Biochemist: The target is the ECF RNA polymerase sigma factor SigW from Planctomycetia: MQSNFDLIQAVTGRNDQEAFAQIVVRYERLVWTVAWGELHDYHATQDVTQETFLIAHRRLRELRDPDAVGFWLSKIARREAQRTRKRTPITRPIEELNPVDDQSAKSVDLADKTLLDAVAKLPEHERVVTVLRFFDGHSVAEIAEITGRPVGTVTKQLSRAINRLKRSLQAETPVTKISLHPSRSYHAH

The starting design is a 64-residue minibinder: MSDQEYRELFGMSDEEFEDFLETKKKVRYVMENYGIDKSPRKEMKKFLRNLKKALGLISPDAED

Modelled complex:
Amino acid sequence: MQSNFDLIQAVTGRNDQEAFAQIVVRYERLVWTVAWGELHDYHATQDVTQETFLIAHRRLRELRDPDAVGFWLSKIARREAQRTRKRTPITRPIEELNPVDDQSAKSVDLADKTLLDAVAKLPEHERVVTVLRFFDGHSVAEIAEITGRPVGTVTKQLSRAINRLKRSLQAETPVTKISLHPSRSYHAH
Amino acid sequence: MSDQEYRELFGMSDEEFEDFLETKKKVRYVMENYGIDKSPRKEMKKFLRNLKKALGLISPDAED
């Protein structure tokens, strides 16, 4: 598996299209996840994902640290998704957000939407390793090679991401469950 | 953005624009054959199932 440094050098030095295709394979799911966090629409998210890589190809020489390519792509994706969101304003009343589409959205578990949002809010280095591990299915050793990070660093980042996601989900659930009881008291009481 | 808007944004020569179009074809091919565009909802559900296992929300033995 070629490093990010090797792939980026091949693209910027000799316009190696196969090296760029490998960058796309490697990071497409990360970029998609970031764009989804802004758009919540499959078609728009797919369009922004493609646009992100086209912009990235033209600007790849601006990237100073090859190990930061995931973070850099995420920034481009977020900017492009926000631009797309402004071009598609909500002009319908909320009850007309398509009851059928709402049923499709409700068939997407609300916990699933909450978990995706929590992933989108992870610190960038934690999000990168989380997506590579669980979306792309890479081993910790493969992630270390891809990112140029020591295995121990990848393991720590994954552990921190898991703990952060658990806390995010617990914060939304325990307060809600507690508020069903007439006596609303904090545990510190 | 349209192809023409990209060309204007980056000030592309004819040669650079042909390269851009080839790059666009490659990116689209990868996304359609190796990426989420193949089956977006299925890929997303697989991701979340794997993550839920790691979070302890479902059994590690749960398989597709």

Where do they meet?

Structural biologist: Every structure and effect on binding here comes from a computational prediction, and none is measured. The binder's second helix lies across target Phe20, Val24, Gln50 and Leu54, with its first helix near target Arg58. A loop passes target Glu28 and Trp32, and the third helix runs along target Leu115, Leu116, Phe134 and Phe135.

Biochemist: Each round changes the parent sequence, meaning the best design so far. What does Lys24Leu do in the second helix?

Structural biologist: Predicted binding is sharply reduced. Binder Lys24 rests against target Leu54, so leucine might seem a natural partner, but the mutant cannot be placed reliably on the target. That leaves no contacts to explain the loss.

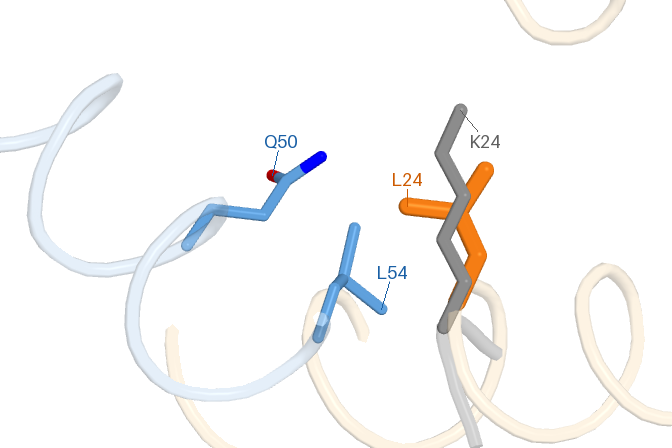
Lys24Leu, with the old side chain in gray, the new one in orange, and target Gln50 and Leu54 in blue. Throughout, dashed lines are the polar contacts of just the one model drawn; the discussion ignores those that don't recur across predictions.

Biochemist: And Val27Lys, a turn further along?

Structural biologist: It is predicted to be very harmful. Binder Val27 sits among target Phe20, Gln50 and Phe53, and with lysine no dependable arrangement emerges. A long, charged side chain probably fits poorly in this largely aromatic patch.

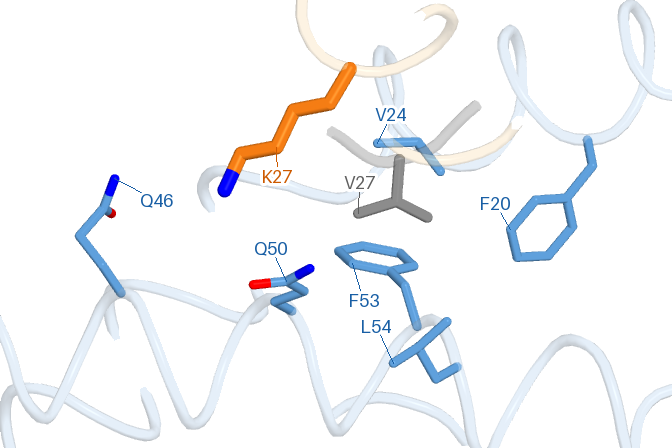
Val27Lys among target Phe20, Gln50 and Phe53.

Biochemist: What about Phe47Tyr in the third helix?

Structural biologist: That design is predicted to bind far worse, so the starting sequence remains the parent. Binder Phe47 nestles against target Leu116, Val119, Phe134 and Phe135. A hydroxyl may be costly in such nonpolar surroundings, though the mutant's placement is too uncertain to show this.

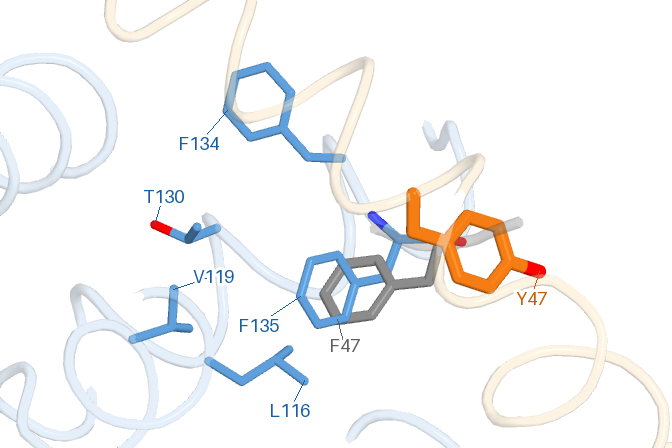
Phe47Tyr with target Leu116, Val119, Phe134 and Phe135.

Biochemist: How does Tyr6Phe fare in the first helix?

Structural biologist: Predicted binding is improved, and this becomes the parent sequence. Binder Tyr6 only grazes target Glu51, Leu54 and Ile55, whereas phenylalanine settles against them. Losing the hydroxyl plausibly lets the ring sit closer to the nonpolar side chains. Elsewhere, binder Asp37 gains a hydrogen bond to target Tyr42.

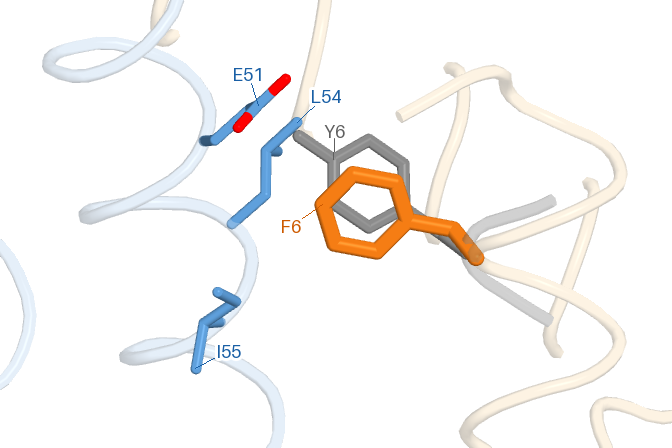
Tyr6Phe beside target Glu51, Leu54 and Ile55.

Biochemist: What happens with Ile36Pro, in the loop before the third helix?

Structural biologist: The mutation is computed to be unfavorable. Binder Ile36 touches target Trp32 and Phe135, while proline makes no lasting contact. Neighboring binder Asp37 also loses its hydrogen bonds to target Tyr42 and Gln46, suggesting that proline's constrained backbone reshapes the loop.

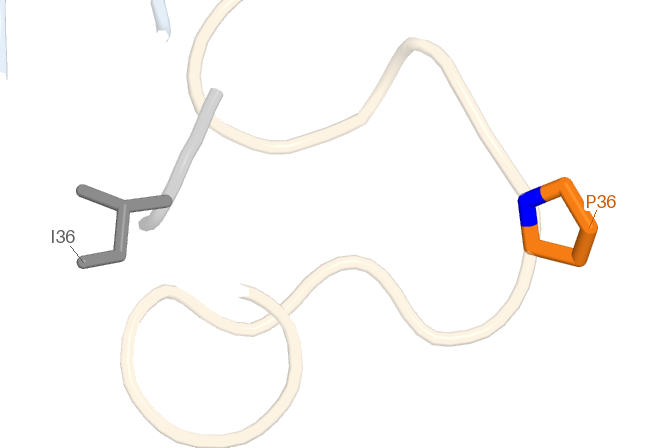
Ile36Pro, with the old binder laid onto the new pose and no target residue near enough to draw.

Biochemist: And Lys26His, back in the second helix?

Structural biologist: Predicted binding is essentially unchanged, and the parent keeps lysine. Binder Lys26 forms a salt bridge with target Glu18; histidine instead hydrogen-bonds to the backbone of target Gln17. A salt bridge also appears between binder Glu5 and target Arg87, so gains may offset losses.

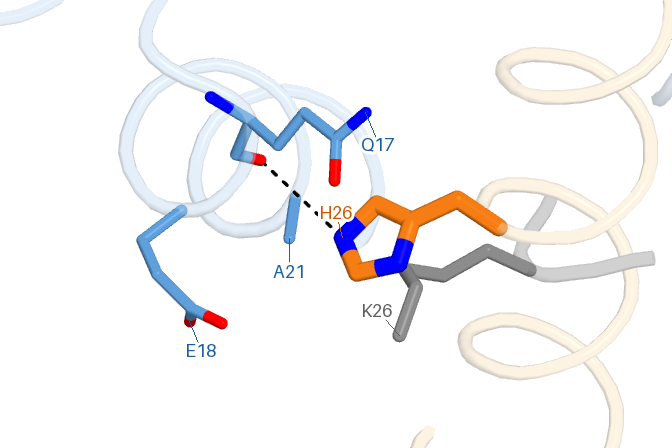
Lys26His near target Gln17, Glu18 and Ala21.

Biochemist: What does Phe6Leu do?

Structural biologist: It is predicted to be harmful. Leucine fails to hold the ring's contacts with target Glu51, Leu54 and Ile55, and binder Met1 loses its backbone hydrogen bond to that glutamate. Being nonpolar seems insufficient here without the ring's reach and broad face.

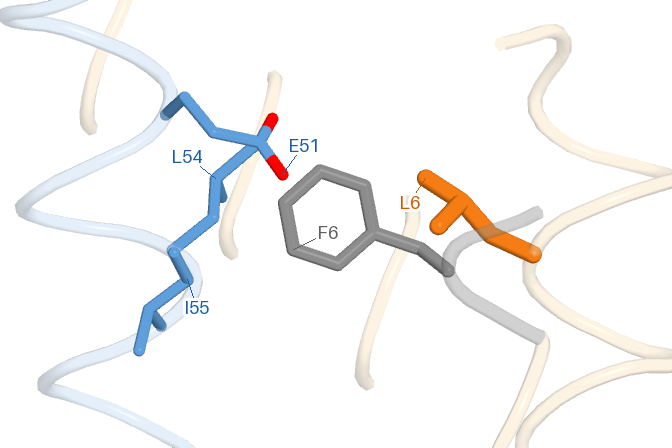
Phe6Leu beside target Glu51, Leu54 and Ile55.

Biochemist: How about Phe47Gln?

Structural biologist: Predicted binding is greatly reduced. In this parent, binder Phe47 meets target Val119, Val131, Phe134 and Phe135. Of these, glutamine retains only Phe135, adding a hydrogen bond to its backbone. That bond apparently cannot repay the lost hydrophobic packing.

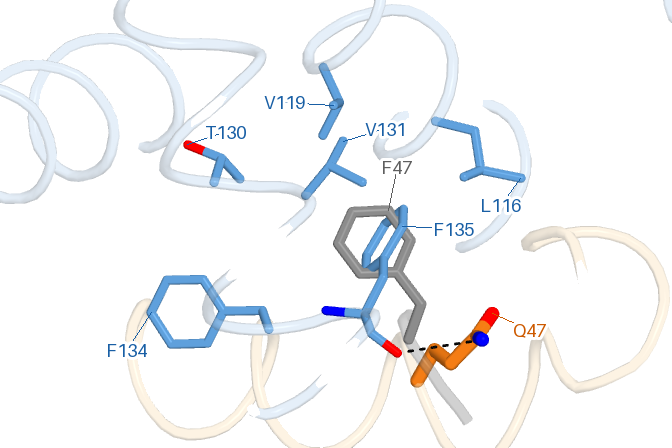
Phe47Gln with target Val119, Val131, Phe134 and Phe135.

Biochemist: And Phe47Tyr again, now that the parent carries Phe6?

Structural biologist: It is computed to be unfavorable here too, though less severely. Tyrosine hydrogen-bonds to target Arg29 and still touches target Phe135, but leaves the rest of the hydrophobic patch. As with glutamine, the polar group seems to find a partner at the expense of packing, and the parent keeps Phe47.

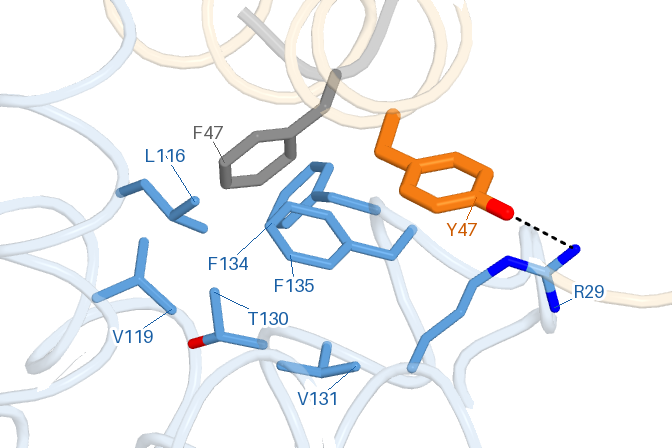
Phe47Tyr with target Arg29, Val119, Phe134 and Phe135.

Biochemist: What comes of Leu51Trp, one turn along the third helix?

Structural biologist: The mutant is predicted to bind worse. Binder Leu51 contacts target Leu115, Thr130, Phe134 and Leu165, of which tryptophan keeps only the leucines. Binder Phe47, Asn50 and Leu55 each lose contact as well, as though the bulky indole nudges the helix out of place.

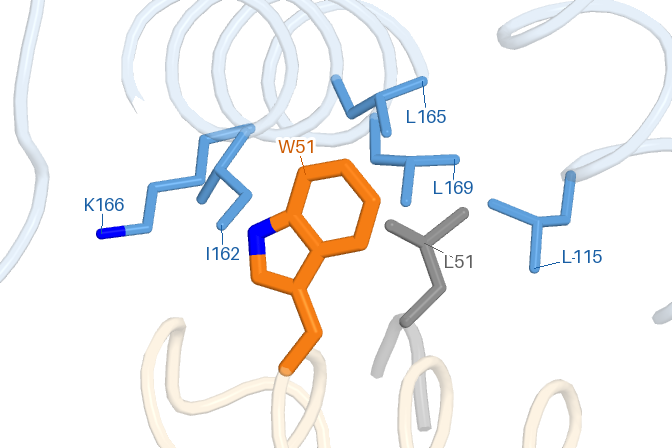
Leu51Trp near target Leu115, Ile162 and Leu165, with the old binder laid onto the new pose.

Biochemist: And Leu48Tyr, on the same helix?

Structural biologist: Predicted binding is reduced. Binder Leu48 lies against target Asp112, Leu115 and Leu116, and tyrosine gives up the Leu115 contact. A flat ring may match this surface less well than a branched aliphatic chain.

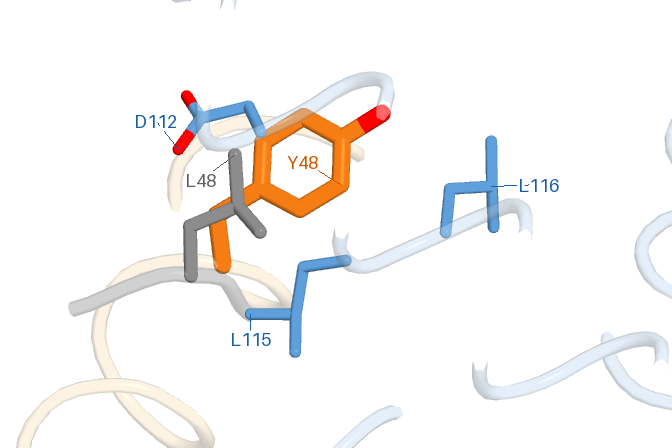
Leu48Tyr against target Asp112, Leu115 and Leu116.

Biochemist: What does Gly35Tyr do in the loop?

Structural biologist: This mutation is predicted to be harmful. Binder Gly35 hardly reaches the target, while tyrosine leans on target Arg29 and hydrogen-bonds to it. However, binder Ile36 loses target Trp32 and Phe135, and binder Asp37 loses its bond to target Tyr42. Glycine's small size or flexibility may be what lets its neighbors engage.

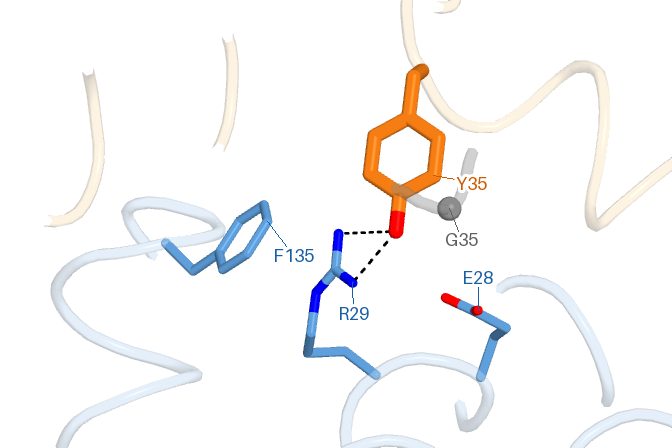
Gly35Tyr near target Glu28, Arg29 and Phe135, with the old binder laid onto the new pose.

Biochemist: How does the round with Phe6Glu go?

Structural biologist: The design is predicted to bind worse. Glutamate makes a salt bridge with target Arg58, but sacrifices the ring's packing and brings a negative charge close to target Glu51. Those costs probably outweigh the new ion pair.

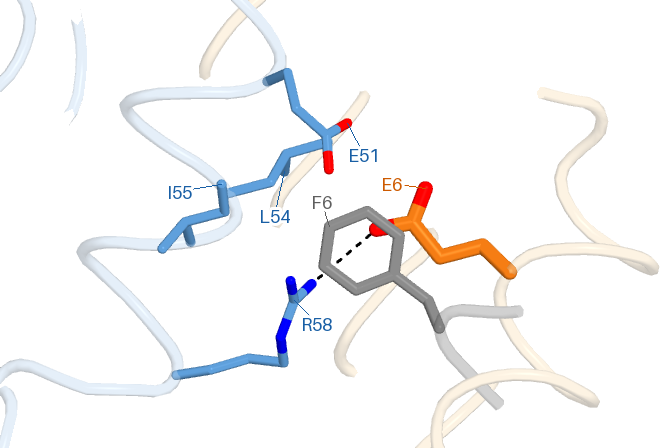
Phe6Glu with target Glu51, Leu54, Ile55 and Arg58.

Biochemist: And Met12Ser, between the first two helices?

Structural biologist: It is predicted to be harmless, but brings no clear gain and is not carried forward. Serine drops methionine's contact with target Arg58, and binder Phe6 loses its packing too. New contacts elsewhere may compensate, including a hydrogen bond from binder Arg41 to the backbone of target Asp101.

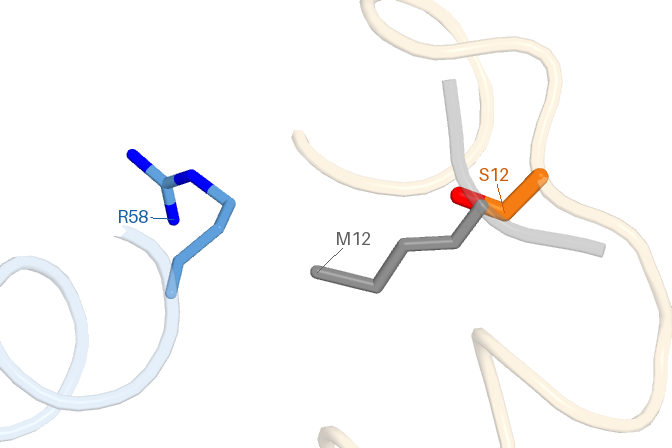
Met12Ser beside target Arg58.

Biochemist: What about Ile36Val?

Structural biologist: It is computed to be favorable, and joins Tyr6Phe in the parent sequence. Valine keeps the contacts with target Trp32 and Phe135. It also touches target Glu28 and makes a backbone hydrogen bond to it, as isoleucine does in the starting design but not after Tyr6Phe. The shorter branched side chain may seat the loop better, even though binder Asp37 now lies near that glutamate's like charge.

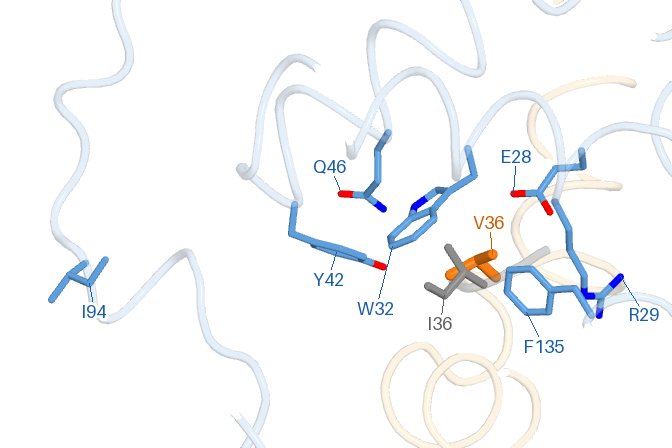
Ile36Val among target Glu28, Trp32 and Phe135.

Biochemist: What does Leu48Phe do on that parent?

Structural biologist: Predicted binding is sharply reduced. Phenylalanine meets target Asp112, Leu115 and Leu116 just as leucine does, so the local contacts don't explain it. Further away, binder Val36 loses its hold on target Glu28. Together with the tyrosine result, this suggests that a ring is hard to accommodate here.

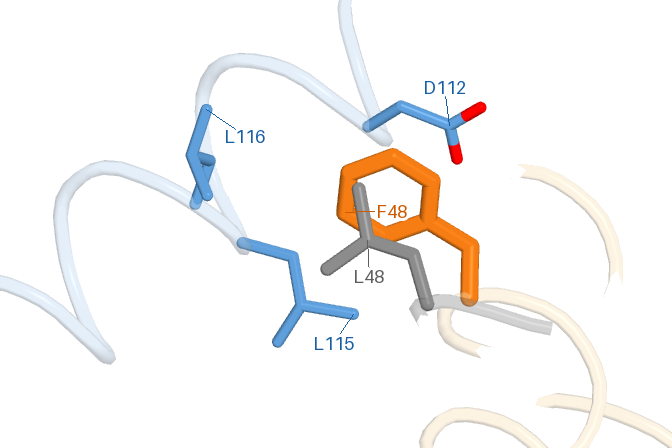
Leu48Phe against target Asp112, Leu115 and Leu116.

Biochemist: And Met44Val, earlier in the third helix?

Structural biologist: It is predicted to be helpful, and is kept. Binder Met44 touches target Trp32 and Leu116, while valine touches only the tryptophan, so the contacts alone don't account for the gain. Perhaps a compact side chain fits more easily, or has less freedom to lose on binding.

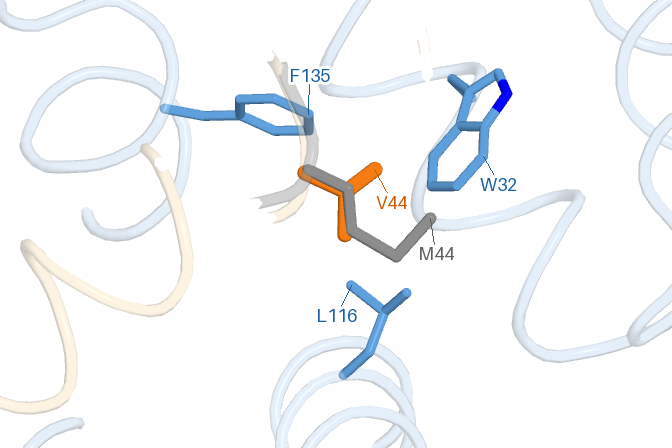
Met44Val near target Trp32, Leu116 and Phe135.

Biochemist: Which design comes out best overall?

Structural biologist: Tyr6Phe/Ile36Val/Met44Val, which has a confidently modelled interface and is predicted to bind far better than the start: MSDQEFRELFGMSDEEFEDFLETKKKVRYVMENYGVDKSPRKEVKKFLRNLKKALGLISPDAED

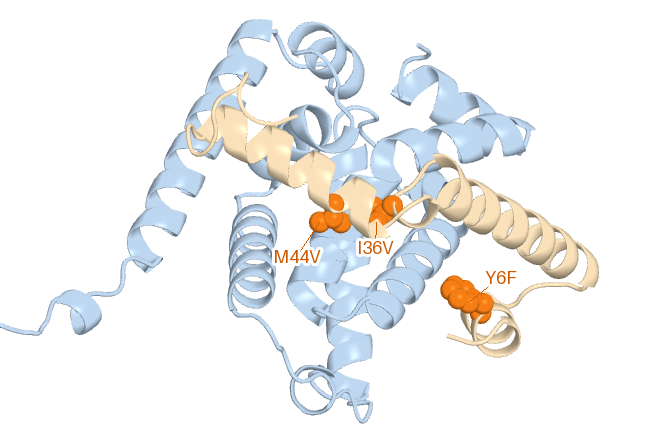
The whole final complex, with the target in pale blue, the binder in pale orange and the Tyr6Phe/Ile36Val/Met44Val side chains as orange spheres.

Biochemist: So what does this target want from a binder?

Structural biologist: The predictions favor nonpolar side chains of closely matched size. On the binder's third helix, that means Phe47 against target Val119, Phe134 and Phe135, leucines at 48 and 51 around target Leu115, and a compact valine at 44 beside target Trp32. In the loop, they favor glycine at 35 and valine at 36. The first two helices contribute Phe6 against target Leu54 and Ile55, and Val27 against target Phe20 and Phe53, with lysine preferred to leucine at 24.

Polar contacts accompany this packing, including salt bridges from binder Glu43 to target Arg29 and from binder Lys52 to target Asp112, though no round tests those. Binder positions 12 and 26 tolerate the substitutions tried.

The predictions argue against polar groups at binder position 47, glutamate or leucine at 6, lysine at 27, aromatic rings at 35, 48 or 51, and proline at 36. At positions 6, 35 and 47, a new hydrogen bond or salt bridge is a poor predicted trade for the hydrophobic packing lost with it.